Biochemist: The target is a UPF0033 domain-containing protein from Gluconobacter: MCVTENETFFIDITEKKCPMTTVYVRAKLDTMTSGQRLEVRLRGTETRKNVGASVKALGHAILADSPVTDSPDLYCLTVKHR

The starting design is a 72-residue minibinder: MNVRLGPPRIRGHIVYFEFITEEGERFYAILDLKKDTLRVTYNGFSPEMIREMKKVLRAMALALLARARANQ

Predicted complex (target, then binder):
Amino acid sequence: MCVTENETFFIDITEKKCPMTTVYVRAKLDTMTSGQRLEVRLRGTETRKNVGASVKALGHAILADSPVTDSPDLYCLTVKHR
Amino acid sequence: MNVRLGPPRIRGHIVYFEFITEEGERFYAILDLKKDTLRVTYNGFSPEMIREMKKVLRAMALALLARARANQ
């Protein structure tokens, strides 16, 4: 669970295929407002790189980027909405 | 295929979505909100993927238009 006292949202794209990985994350961020956070669970280093680059290109910040404990191909990115 | 999605561009009832591949190539998804159709200039997507893409892109476009209307 990636919930904090500041409003934090969550999306799981581990079962999605490119380009839908990027599309789902962008669509979720578009429902949010400045300063809110999105926890993104995803699969694979390629998706990790692509989603990370995509959200940064839109002006969002990556607050955290770490593997999921005991799930070596899964990652959680914490994105702060611009 | 890894892609980046730029800001949507709205021209009347037509919404343009630009996708940029990691190789720097570009393709477009063109959403007609009046006809409820999506055309994609990349031929490699299955009909199932295009239907899924249309559903998500339409929701994005309608939310964007709703916000624009609220700011009038």

What does the site look like?

Structural biologist: It is mostly helical. Target Pro19, Met20, Val23 and Tyr24 form a hydrophobic patch, flanked by Lys16, Arg26 and Asp30. The binder meets it mainly with its helix and first strand. Every structure and outcome here comes from computation rather than measurement.

Biochemist: Each variant mutates the parent, the best binder so far. Binder Met1 grazes target Cys18, Leu5 contacts target Arg26, and Val56 sits on the patch. Does M1V with L5F and V56M give the target a stronger partner?

Structural biologist: No, a far weaker one is predicted, with no reliable pose. Crowding at 5 or 56 is plausible, but no single mutation can be blamed.

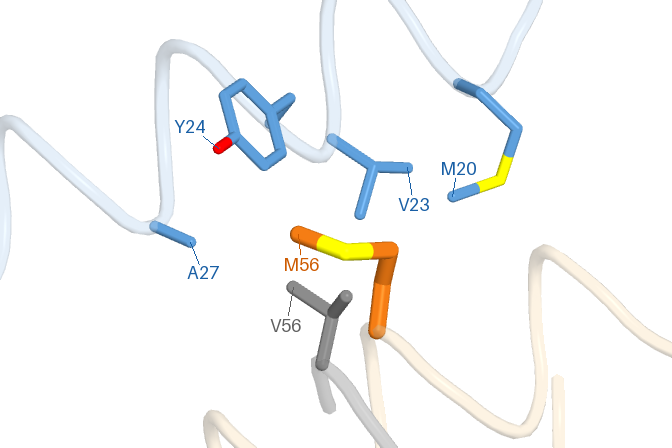
V56M, with the old side chain gray, the new one orange, and target Met20, Val23, Tyr24 and Ala27 blue. Each close-up shows one of several predicted models, with close polar atoms joined by dashes; only those that persist from model to model count as bonds in the text.

Biochemist: Binder Val15, Tyr28 and Ala59 make no steady target contact. Could V15F, Y28W and A59T together tighten the hold?

Structural biologist: No, the modelled hold is looser. The replacements make no lasting contact either, so contacts don't explain it.

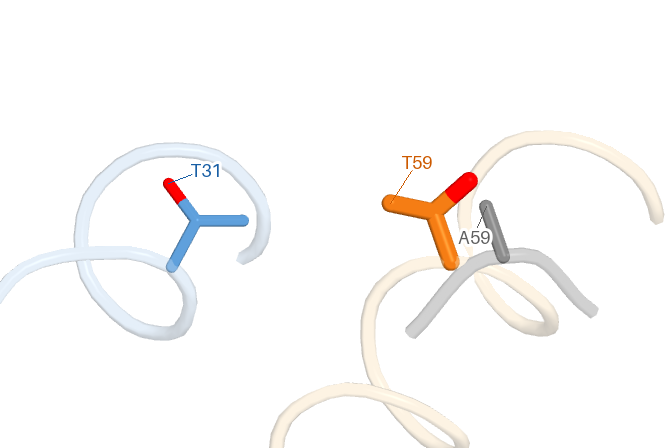
A59T, shown with target Thr31.

Biochemist: Binder Leu5 lies against target Arg26 and shares a backbone hydrogen bond with it. In which direction does L5W push binding?

Structural biologist: Downward, in the prediction. The pose becomes uncertain; perhaps an indole is too bulky for this strand position.

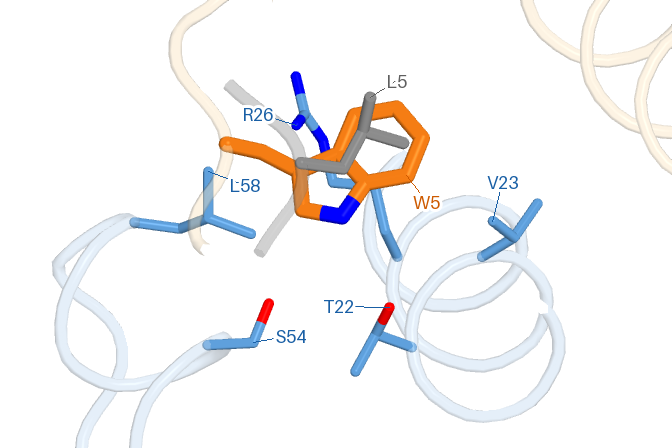
L5W among target Thr22, Val23, Arg26, Ser54 and Leu58.

Biochemist: Leu57, on the binder's helix, only brushes target Val23. If L57Q were made, would binding suffer?

Structural biologist: Yes, predicted binding suffers, and no clear pose emerges. A polar amide may disturb hydrophobic packing around the helix.

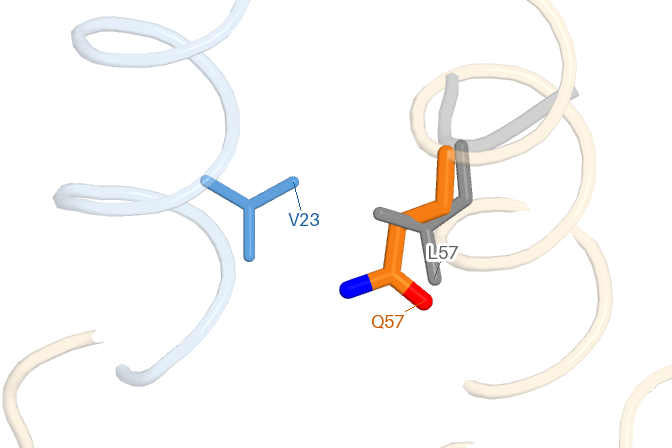
L57Q beside target Val23.

Biochemist: On that helix, Glu52 forms a salt bridge with target Lys16, hydrogen-bonds to Tyr24 and rests against Met20 and Tyr24. Does binding get worse or better with E52I?

Structural biologist: Far worse, the prediction says, with no dependable pose. Isoleucine can supply neither polar interaction, which probably matters.

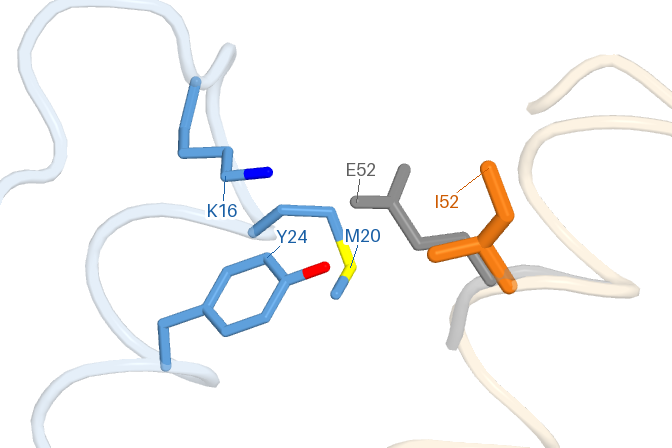
E52I laid onto the parent's pose, with target Lys16, Met20 and Tyr24.

Biochemist: Neighbouring binder Met53 leans on target Met20. Does M53F make a stronger partner?

Structural biologist: No, a much weaker one is expected. Its placement is uncertain; a rigid ring may not fit where flexible methionine does.

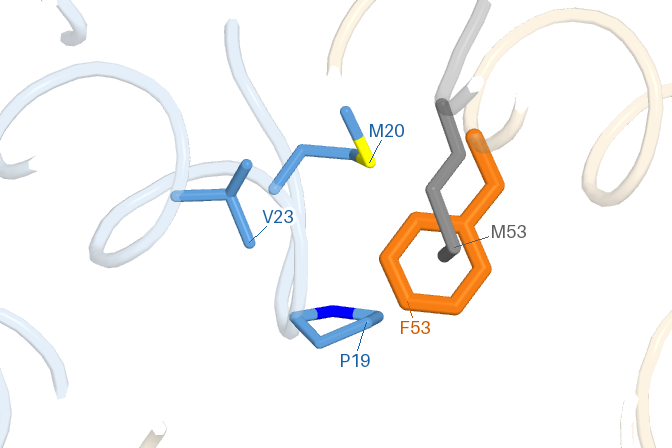
M53F with target Pro19, Met20 and Val23.

Biochemist: Farther along the binder's helix, Met60 touches target Arg26 and Ala27. Could M60W give a tighter hold?

Structural biologist: Yes, a far tighter predicted hold, and this becomes the parent. Trp60 keeps those contacts and adds packing and a hydrogen bond with target Asp30. Binder Leu5 also gains target Val23, and binder Arg67 gains target Thr31. The indole probably suits this spot by combining a broad face with an NH donor.

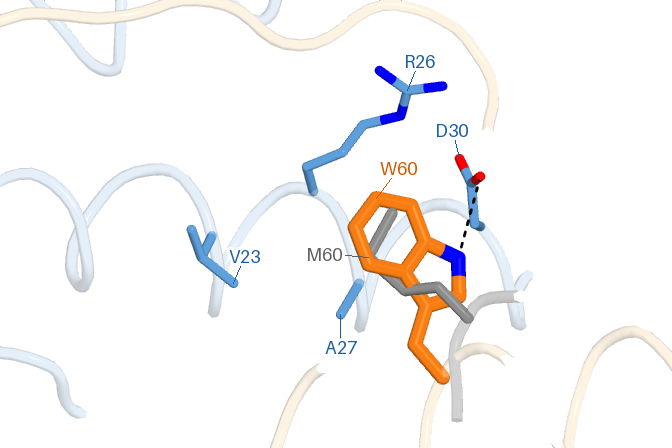
M60W with target Val23, Arg26, Ala27 and Asp30.

Biochemist: Glu22, in a binder loop, lies near the like-charged target Glu46. Which way does E22D push binding?

Structural biologist: Nowhere; computed binding stays about level, so the parent stands. The shorter Asp22 has no steady target contact, suggesting that any repulsion costs little.

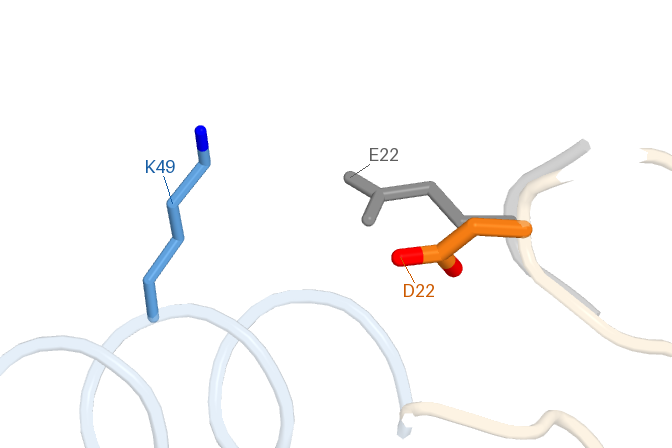
E22D, shown with target Lys49.

Biochemist: Binder Leu5 and Phe19, both on strands, touch target Val23, while Glu52 pairs with target Lys16. Would binding suffer with L5M, F19A and E52K?

Structural biologist: Yes, severely, in the prediction, and the pose is unresolved. Lys52 could repel target Lys16 and Ala19 could leave a cavity, but the effects aren't separated.

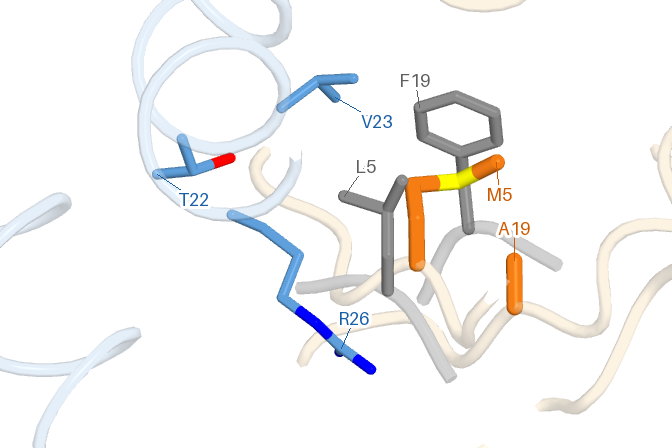
L5M and F19A with target Thr22, Val23 and Arg26.

Biochemist: Binder Met53 still rests on target Met20. Is binding worse or better with M53W?

Structural biologist: Much worse, as modelled, without a trustworthy pose. Together with M53F, this suggests too little room for an aromatic ring.

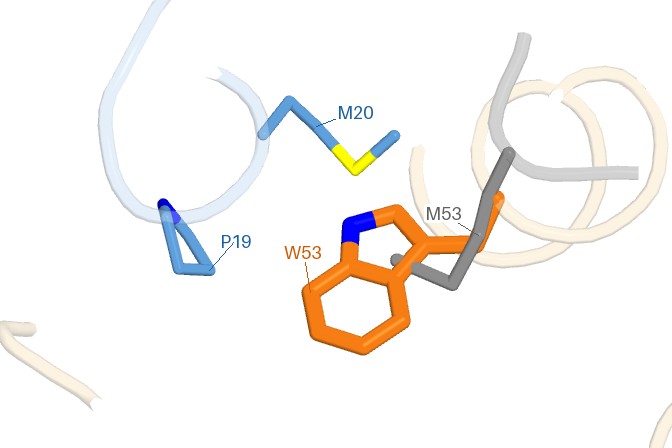
M53W beside target Pro19 and Met20.

Biochemist: Binder Glu52 engages target Lys16, Met20 and Tyr24. Does E52V give the target a stronger partner?

Structural biologist: No, a far weaker predicted one. Val52 keeps only Met20, and binder Met49 and Val56 lose some packing. As with isoleucine, hydrophobic contact apparently cannot replace glutamate's reach and charge.

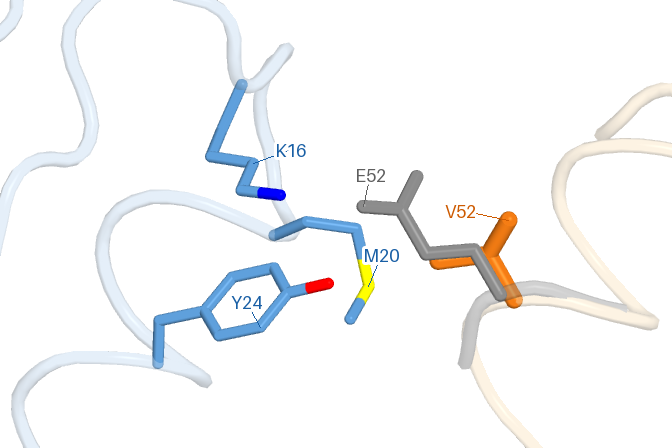
E52V with target Lys16, Met20 and Tyr24.

Biochemist: The binder's strand residue Val3 and loop residue Phe45 touch target Pro19, and its Leu57 skims target Val23. Could V3K, F45Y and L57Y tighten the hold?

Structural biologist: No, the computed hold is far looser. Tyr45 keeps target Pro19 and Tyr57 presses on target Val23, but Lys3 leaves target Pro19 and Thr22, and the first strand's contacts shift. A charge at that hydrophobic spot may be responsible, though it isn't tested alone.

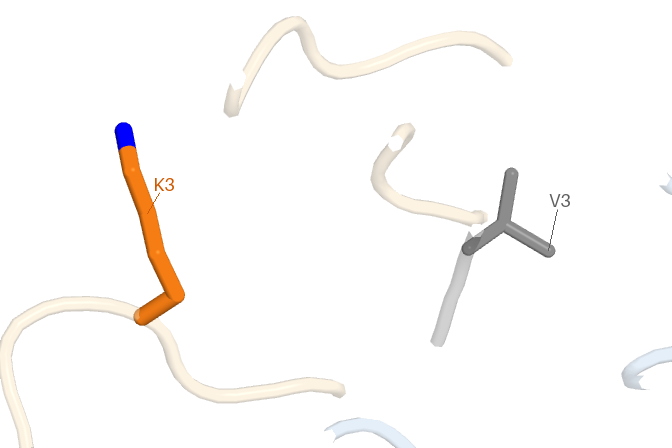
V3K with the parent laid onto the new pose and no target residue close enough to draw.

Biochemist: Binder Gly6, in a loop, grazes target Arg26; Trp60 covers target Arg26, Ala27 and Asp30; and Ala63 just reaches target Thr31. Where do G6L, W60Q and A63F push binding?

Structural biologist: Steeply downward, by prediction. Leu6 still only grazes, Phe63 meets target Thr31, and Gln60 hydrogen-bonds to target Asp30 but packs only against Ala27. Losing the indole's surface is a plausible cause.

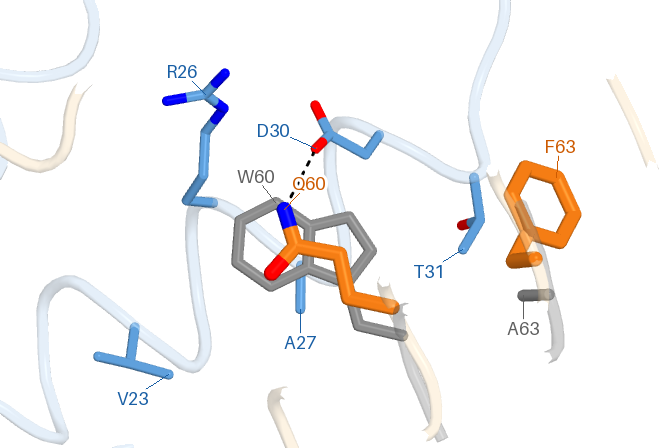
W60Q and A63F with target Arg26, Ala27, Asp30 and Thr31.

Biochemist: Ile14, on a binder strand, has no lasting target contact. Would binding suffer with I14T?

Structural biologist: No, it is expected to hold steady, and the parent stays. Thr14 is likewise off the interface, which probably explains the tolerance.

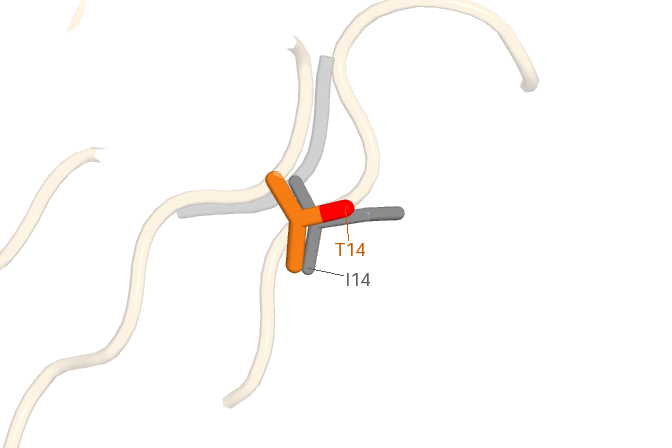
I14T, with no target residue near enough to draw.

Biochemist: Ala63, on the binder's helix, lightly touches target Thr31. Does binding get worse or better with A63F alone?

Structural biologist: Better, the prediction says, making this the parent. Phe63 lies against Thr31, apparently outweighing binder Arg67's lost contacts there. That points to W60Q or G6L in the earlier loss.

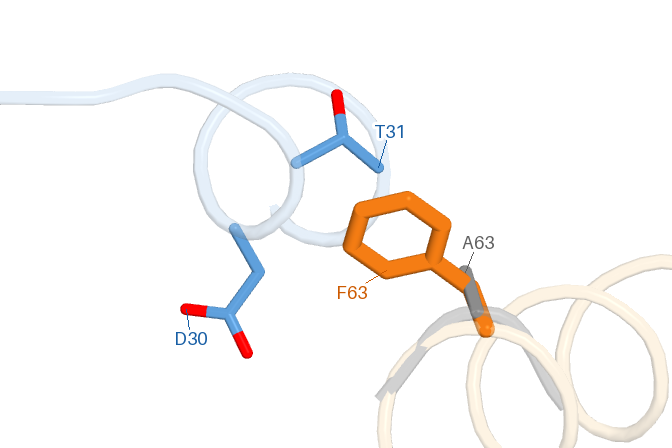
A63F beside target Asp30 and Thr31.

Biochemist: Met49, on the same helix, covers target Pro19 and Met20. Does M49F make a stronger partner?

Structural biologist: No, a weaker one, as computed. Phe49 keeps both contacts, but binder Val3 loses packing with target Thr22, and binder Glu52 with target Tyr24. Despite gains elsewhere, the ring may unsettle the fit.

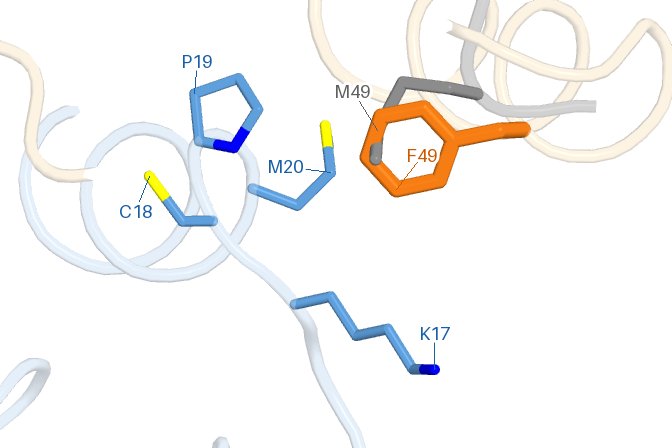
M49F with target Lys17, Cys18, Pro19 and Met20.

Biochemist: In the binder's loop, Gly6 has a backbone hydrogen bond with target Arg26, and Pro8 brushes target Arg26 and Asp30; binder Trp60 contacts both. Could G6Y, P8E and W60P tighten the hold?

Structural biologist: No, the predicted hold is looser. Tyr6 keeps the backbone bond and Glu8 forms a salt bridge with target Arg26, but Pro60 loses Arg26 and the hydrogen bond to Asp30. Proline may also strain the helix, though its share isn't isolated.

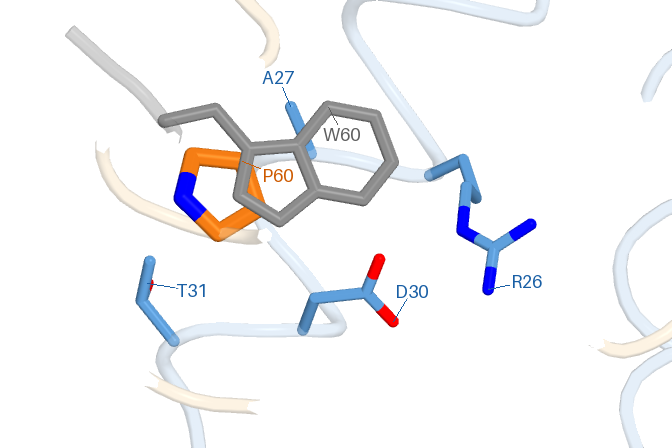
W60P with target Arg26, Ala27, Asp30 and Thr31.

Biochemist: Binder Leu31, on a strand, and Lys55, on the helix, lack steady target contacts, while Phe63 rests on target Thr31. In which direction do L31F, K55E and F63R push binding?

Structural biologist: Upward, as modelled, and all three carry forward. Phe31 and Glu55 stay off the interface. Arg63 keeps target Thr31, hydrogen-bonds to the Ala27 backbone and forms a salt bridge with Asp30, which binder Arg67 now pairs with too. Charge pairing is a likely contributor, but the credit belongs to the set.

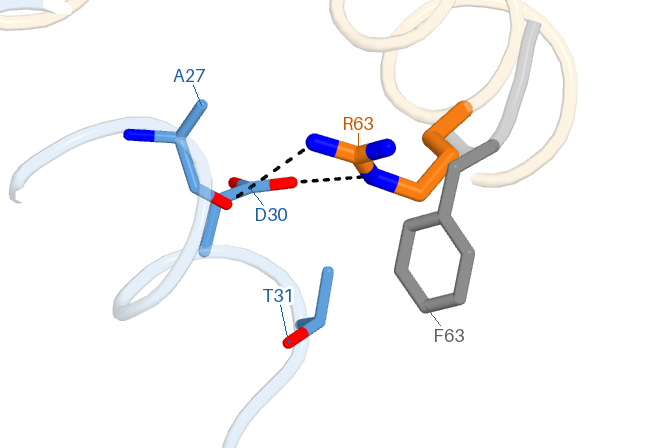
F63R with target Ala27, Asp30 and Thr31.

Biochemist: Binder Trp60 still spans target Arg26, Ala27 and Asp30, hydrogen-bonding to the aspartate. If W60Y were made, would binding suffer?

Structural biologist: Yes, predicted binding suffers. Tyr60 covers the same residues but hydrogen-bonds to Arg26 instead. Broad packing combined with the Asp30 bond seems to be what distinguishes tryptophan.

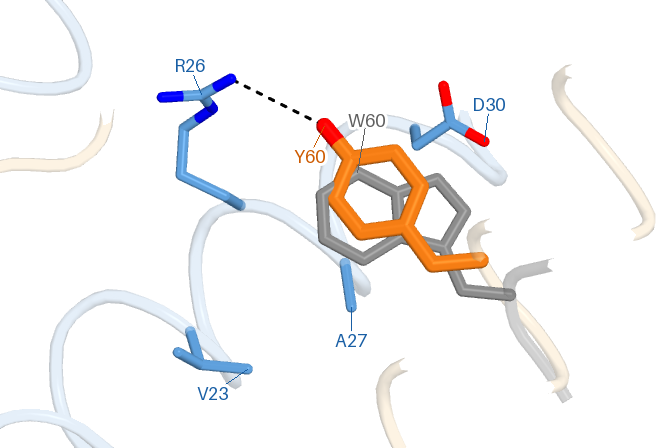
W60Y with target Val23, Arg26, Ala27 and Asp30.

Biochemist: Which design comes out best?

Structural biologist: The one carrying L31F, K55E, M60W and A63R, predicted to bind far better than the start, with a confidently modelled interface: MNVRLGPPRIRGHIVYFEFITEEGERFYAIFDLKKDTLRVTYNGFSPEMIREMKEVLRAWALRLLARARANQ

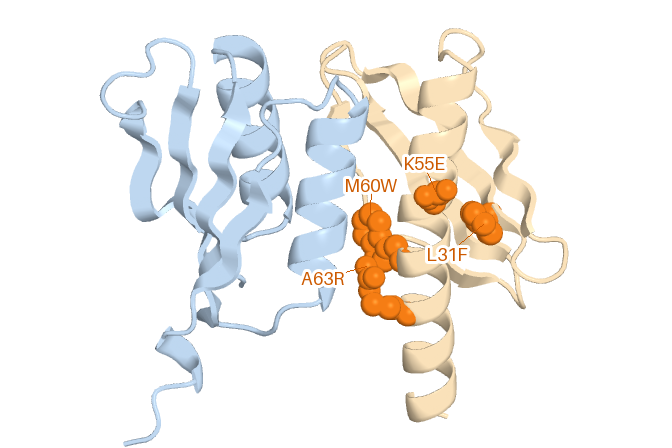
The whole final complex, with the target pale blue, the binder pale orange and side chains that differ from the start as orange spheres.

Biochemist: So what does this target want from a binder?

Structural biologist: The predictions favor hydrophobic cover for target Pro19, Met20 and Val23, supplied by binder Val3, Leu5, Phe19, Phe45, Met49, Met53 and Val56, with backbone hydrogen bonds anchoring the first strand. At the edges, they favor binder Glu52 for target Lys16 and Tyr24, and binder Trp60 across target Arg26, Ala27 and Asp30. At binder position 63, phenylalanine outperforms alanine, and the best design has arginine there, joining Arg67 at target Asp30.

They disfavor aromatic rings replacing the binder's methionines at 49 and 53, tryptophan at 5, glutamine at 57, and giving up either the carboxylate at 52 or the indole at 60.